# Side-chain swaps in an antibody Fv against KaiB

The target was the circadian clock protein KaiB from Nocardioides.

Target sequence: MKTHLQLFVLGRDARAALVEQQLRRACRHLRGPVRIEVIDLLENPALAEEHDIVATPLLLRLHPTPQVRVVGDLSDPVALAAALDLDDPADSEGDAP

Starting Fv: VH: QVQLVQSGAEVKKPGSSVKVSCKASGGNIKYAEISWVRQAPGQGLEWMGSISPYYGDANYAQKFQGRVTITADESTSTAYMELSSLRSEDTAVYYCARNSGLKIDHWGQGTLVTVSS VL: DIQMTQSPSSVSASVGDRVTITCRASQGININLNWYQQKPGKAPKLLIYAASRLQSGVPSRFSGSGSGTDFTLTISSLQPEDFATYYCQQLYRPYTFGQGTKVEIK

All structures and binding outcomes here came from computational prediction, not from measurement.

## VH L102G

VH L102G yielded a binder predicted to grip KaiB more firmly than its parent, the starting Fv. In CDR-H3, the leucine had rested against target L58, R69 and V71, whereas glycine only grazed target Q67. However, the neighbouring VH G101 gained a backbone hydrogen bond to that glutamine, so removing bulk may have let the loop settle better. This mutant became the parent.

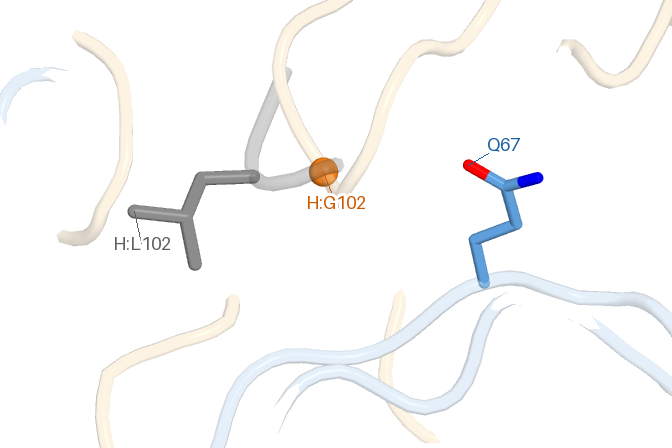
VH L102G near target Q67, with the old binder overlaid on the new pose, the old side chain gray, the new orange and the target blue. Throughout, dashed lines are the polar contacts of just the one model drawn; the description keeps to bonds found in a majority of the models.

## VL R93L

Predicted affinity after VL R93L was reduced, and the swap was dropped. This CDR-L3 arginine had formed a salt bridge with target D85 in the starting Fv, but in the parent it merely brushed target D87. The mutant could not be placed reliably, so contacts left the loss unexplained.

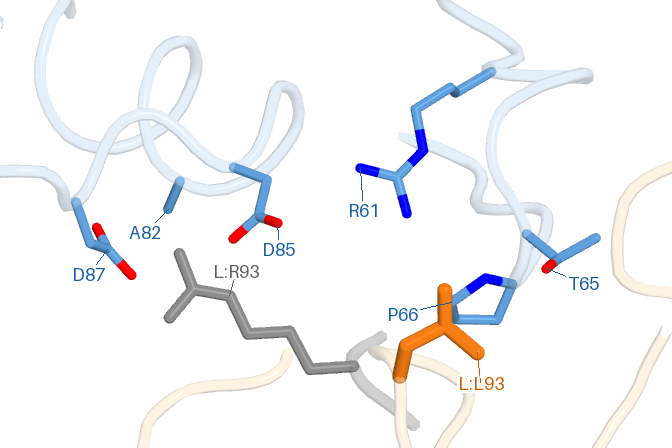
VL R93L overlaid on the parent's pose, with target R61, T65, P66, A82, D85 and D87.

## VH S52D

The VH S52D mutant's computed affinity decreased. The CDR-H2 serine had made marginal contact with target H63, and no dependable binding mode emerged with aspartate. A charge may have been hard to accommodate there. Serine stayed.

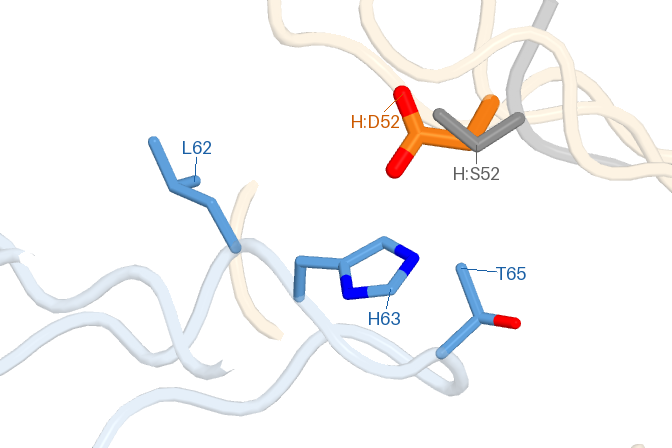
VH S52D beside target L62, H63 and T65.

## VH S100F + VL P94T + VL Y95N

With VH S100F + VL P94T + VL Y95N in place, the binder was predicted to far outperform the parent. In CDR-H3, serine had scarcely reached target Q67, but phenylalanine lay against target H51, L60 and L62 and made a backbone hydrogen bond to R69. In CDR-L3, VL position 94 remained peripheral, and position 95 gave up its packing against target P66.

Covering the two leucines with an aromatic ring plausibly drove the gain, although no swap was tested alone. All three were carried forward.

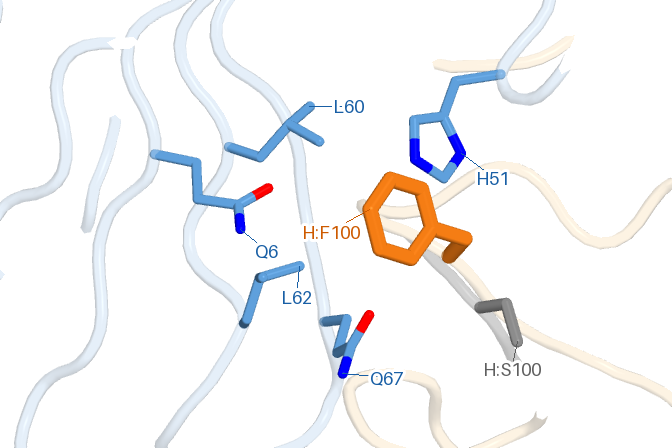
VH S100F among target Q6, H51, L60, L62 and Q67.

## VH Y55H + VL N32P + VL Y92V

VH Y55H + VL N32P + VL Y92V gave a binder expected to hold KaiB far less firmly than the parent. In CDR-H2, VH Y55 had contacted target K2, H4 and H63, while VL Y92 had leaned on target D85. The mutant shifted, bringing VH H55 to target R28, VL P32 to target Q22, and VL V92 to target Q21 and R25. No single swap could be blamed, and all were discarded.

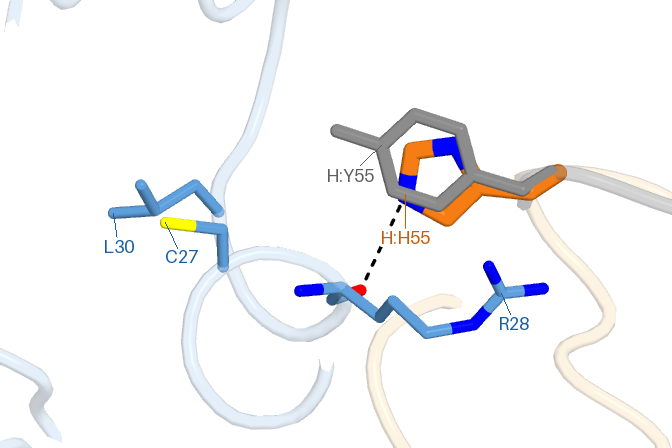
VH Y55H near target C27, R28 and L30, with the old binder overlaid on the new pose.

## VL N32R

Modelled affinity after VL N32R improved. The CDR-L1 asparagine had only skimmed target V68. Arginine packed against that valine, hydrogen-bonded to the backbone of target A83 and formed a salt bridge with D85. Its reach and charge apparently outweighed the cost of approaching the positive target R61. The swap was kept.

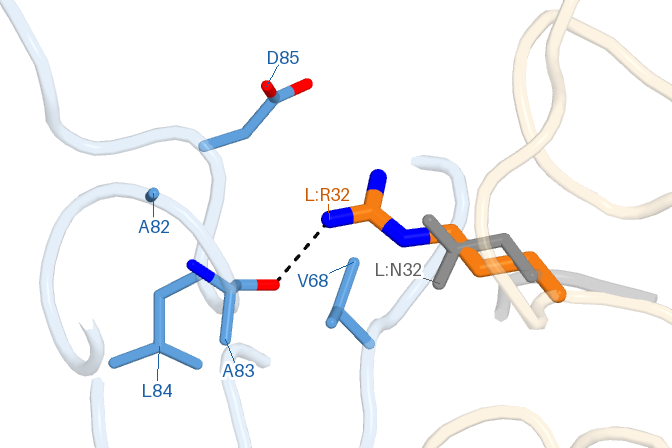
VL N32R with target V68, A82, A83, L84 and D85.

## VH K103R + VL R53V + VL Q55H

The predicted affinity of the VH K103R + VL R53V + VL Q55H mutant fell, so the parent stood. In CDR-H3, lysine had formed a salt bridge with target D52. Arginine instead bonded to the backbone of target E50 and H51 and put its charge near target R69. The two CDR-L2 swaps changed little in their own contacts, making the lost ion pair a plausible but unisolated cause.

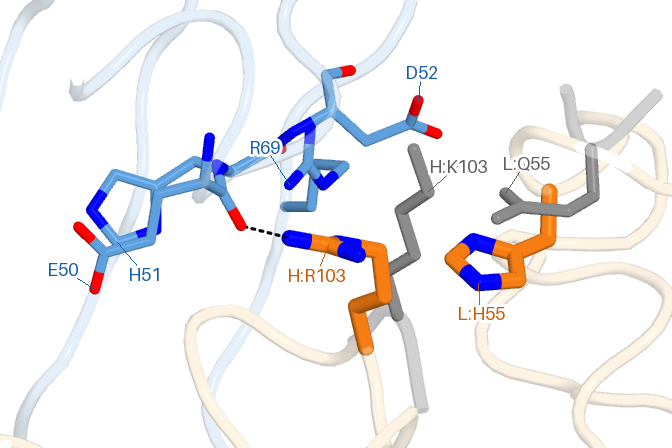
VH K103R and VL Q55H with target E50, H51, D52 and R69.

## VH N99Y

Carrying VH N99Y, the binder underperformed the parent in the prediction and was set aside. Neither residue at this CDR-H3 position did more than graze target Q67. Nearby, VH F100 lost contact with target F8, and VH K103 lost its hydrogen bond to the target D52 backbone, suggesting that the bulky ring disturbed the loop.

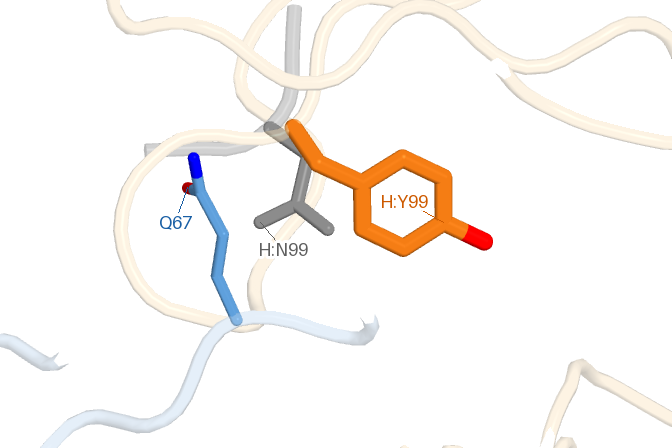
VH N99Y beside target Q67.

## VH F100S + VH G102L + VL S56K

VH F100S + VH G102L + VL S56K produced a far weaker predicted grip than the parent's. The swaps removed the ring that covered target F8, H51, L60 and L62, restored the CDR-H3 leucine, and replaced a CDR-L2 serine bonded to target D52. Undoing two earlier swaps probably contributed, but the mutant's placement was too uncertain to interpret. It was not retained.

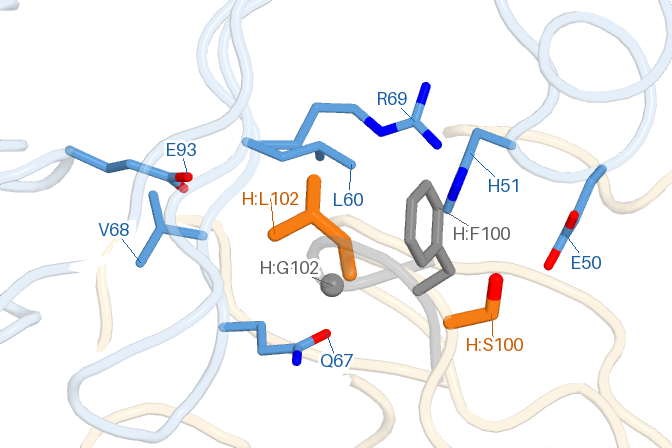
VH F100S and VH G102L with target E50, H51, L60, Q67, V68, R69 and E93.

## VH E33D + VH K103A + VL Y92E

Computed affinity after VH E33D + VH K103A + VL Y92E was sharply reduced. In CDR-H1, the shorter aspartate still bonded to target Q67, but no longer to its backbone. VH A103 could not keep the salt bridge to target D52, and VL E92 set a negative charge beside target D85. Each change could have cost something, and none was kept.

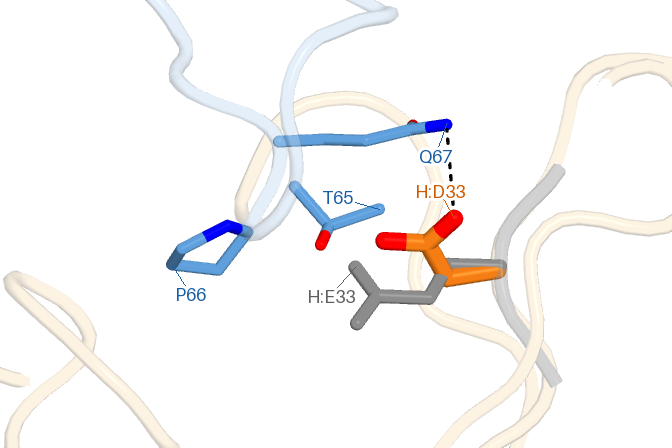
VH E33D with target T65, P66 and Q67.

## VH F100N + VH G102L + VL R32G

The VH F100N + VH G102L + VL R32G mutant's modelled affinity dropped steeply. It lacked both the CDR-H3 phenylalanine and the arginine that paired with target D85, and it again had bulk at VH position 102. No trustworthy complex emerged, and the three effects could not be separated. The parent remained.

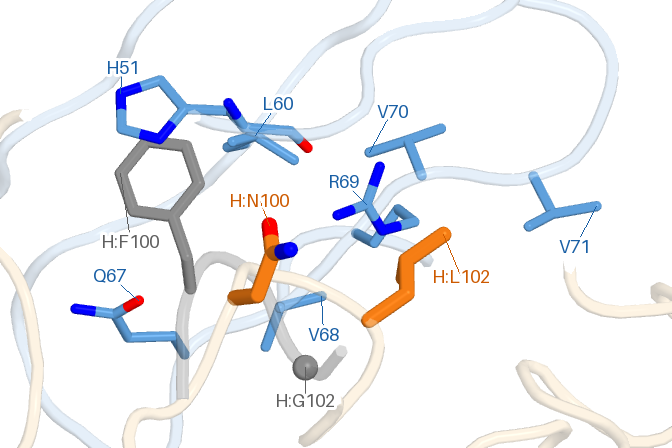
VH F100N and VH G102L overlaid on the parent's pose, with target H51, L60 and Q67 through V71.

## VH K103Q

With VH K103Q in place, the binder was predicted to fall short of the parent. Glutamine hydrogen-bonded to target R69 but lost both of lysine's links to target D52, and VL S56 also let go of that aspartate. This single swap suggested that a neutral hydrogen bond was a poor substitute for the charge pair. Lysine was retained.

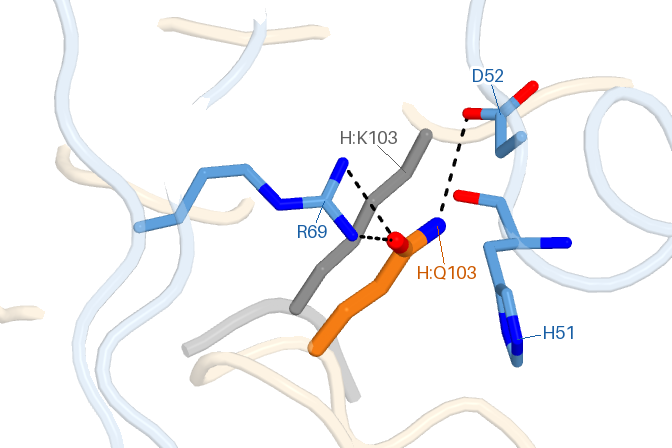
VH K103Q with target H51, D52 and R69.

## VH G101D

VH G101D yielded a binder modelled to grip KaiB much less firmly than the parent. The CDR-H3 glycine had made backbone hydrogen bonds to target Q67 and R69. Aspartate kept only the first, while bonding to target H51 and pressing against L60. Elsewhere, VH Y31 lost its bond to target R35. A carboxylate beside a hydrophobic patch probably cost more than its new contacts repaid, and glycine stayed.

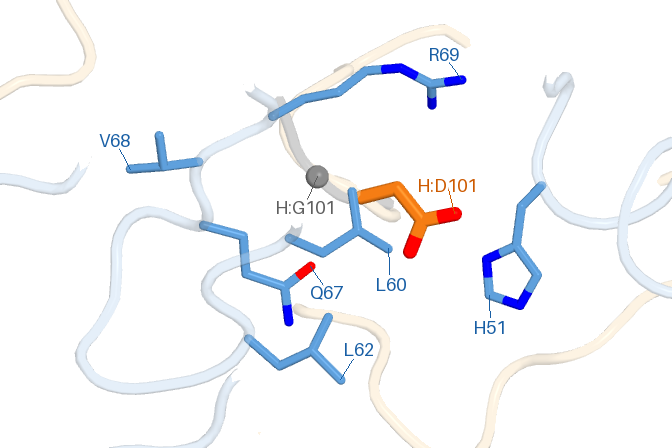
VH G101D among target H51, L60, L62, Q67, V68 and R69.

## VH D57W + VL R53L + VL L91F

Expected affinity after VH D57W + VL R53L + VL L91F was greatly reduced. In CDR-H2, tryptophan forfeited aspartate's hydrogen bond to target H63, and nearby VH N59 lost its bond to target T65. VL L53 largely withdrew from target V71, although VL F91 gained packing against target P66. The added hydrophobic surface seemingly could not replace the lost contacts, and the set was rejected.

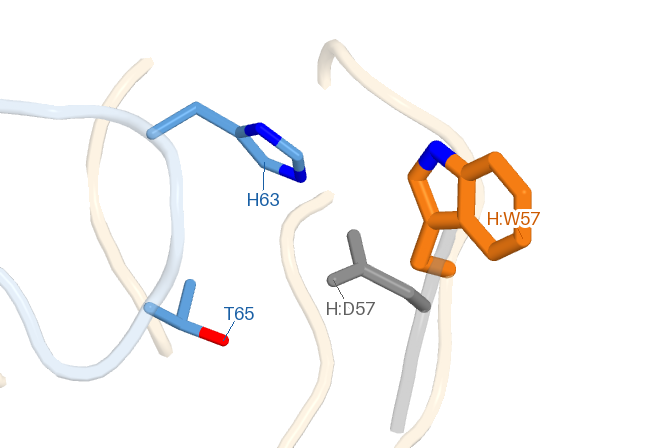
VH D57W beside target H63 and T65.

## VH G27A + VH A32Y + VL T94N

The VH G27A + VH A32Y + VL T94N mutant's predicted affinity increased. In CDR-H1, VH A32 had hardly engaged KaiB, whereas tyrosine lay against target H51 and hydrogen-bonded to both it and the E50 backbone. The other two positions stayed on the fringe. Target D52 also changed partners, losing VH K103 but gaining a salt bridge with VH R98 and a hydrogen bond with VH H106.

The tyrosine was the likeliest contributor, though it was not tested separately. All three swaps entered the parent.

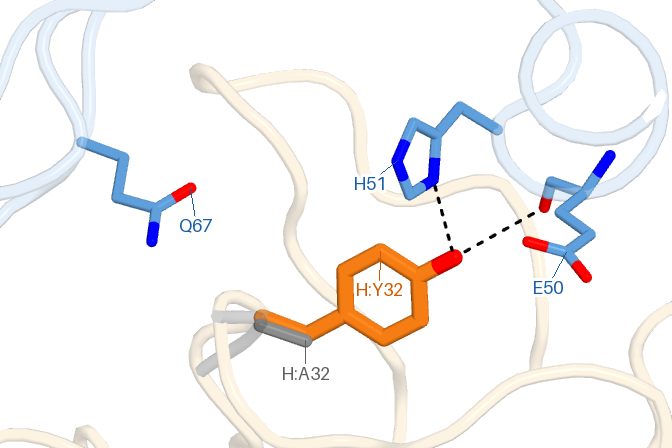
VH A32Y with target E50, H51 and Q67.

## VH Y31E

With VH Y31E, the binder fell far behind the parent in predicted binding. The CDR-H1 tyrosine had nestled against target H4 and L62, hydrogen-bonded to R35 and made a backbone hydrogen bond to Q67. Glutamate might in principle have paired with that arginine, but the mutant found no convincing binding mode, suggesting that the ring mattered. Tyrosine was kept.

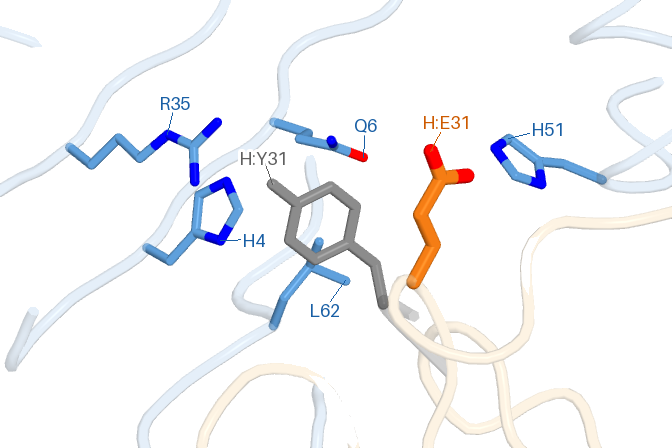
VH Y31E overlaid on the parent's pose, with target H4, Q6, R35, H51 and L62.

## VH Y55W

VH Y55W gave a binder computed to hold KaiB far less tightly than the parent. Tyrosine had hydrogen-bonded to target H4 and packed against H4 and H63. Tryptophan spread over target K2 through H4 and P33 through R35 as the Fv shifted, and VH Y31 lost its contacts with target H4, R35 and L62. The larger ring apparently did not fit the original arrangement, and the swap was dropped.

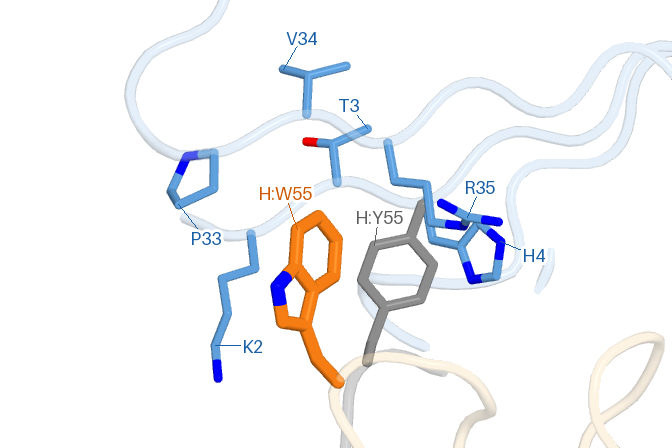
VH Y55W with target K2, T3, H4, P33, V34 and R35, the old binder overlaid on the new pose.

## VH G102A

Predicted affinity after VH G102A was lower, so glycine remained. Like glycine, alanine made only glancing contact with KaiB. However, VH G101 lost its backbone-to-backbone hydrogen bond with target R69, and VH E33 lost its bond to the target Q67 backbone. Even a methyl group seemed enough to hinder the loop's fit.

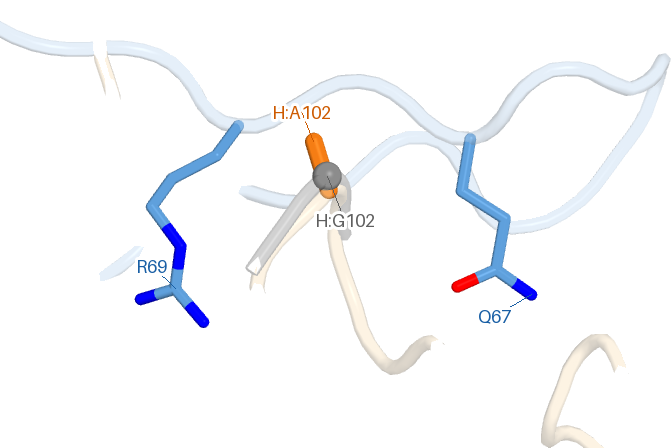
VH G102A beside target Q67 and R69.

## The best design and what KaiB favored

The best design was the mutant that added VH G27A + VH A32Y + VL T94N, and it was predicted to bind far better than the starting Fv. Altogether it carried VH G27A + A32Y + S100F + L102G and VL N32R + P94N + Y95N.

Final Fv: VH: QVQLVQSGAEVKKPGSSVKVSCKASGANIKYYEISWVRQAPGQGLEWMGSISPYYGDANYAQKFQGRVTITADESTSTAYMELSSLRSEDTAVYYCARNFGGKIDHWGQGTLVTVSS VL: DIQMTQSPSSVSASVGDRVTITCRASQGINIRLNWYQQKPGKAPKLLIYAASRLQSGVPSRFSGSGSGTDFTLTISSLQPEDFATYYCQQLYRNNTFGQGTKVEIK

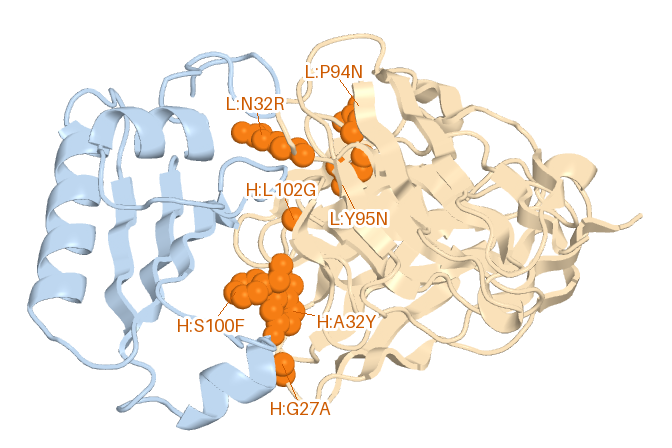
The whole final complex, with KaiB pale blue, the binder pale orange and side chains that differ from the start as orange spheres.

The predictions favored an interface built around VH aromatic rings. VH F100 covered target F8, H51, L60 and L62. Three tyrosines combined packing with hydrogen bonds: VH Y31 at target H4, R35 and L62, VH Y32 at target E50 and H51, and VH Y55 at target H4 and H63. Glycine was preferred at VH positions 101 and 102, probably because it let the CDR-H3 backbone bond to target Q67 and R69.

Around this core, the predictions favored polar side chains of suitable reach. VL R32 paired with target D85, while target D52 had a positive partner, first VH K103 and finally VH R98. VH E33, D57 and N59 supplied hydrogen bonds to target Q67, H63 and T65, respectively.

The predictions argued against adding side chains at VH positions 101 and 102, placing a bulky ring at VH 99, putting acids at VH 31 or 52, and exchanging VL R93 for leucine. They also disfavored replacing VH Y55, even with another aromatic ring. New contacts were generally a poor bargain when they displaced the tyrosines or the CDR-H3 backbone.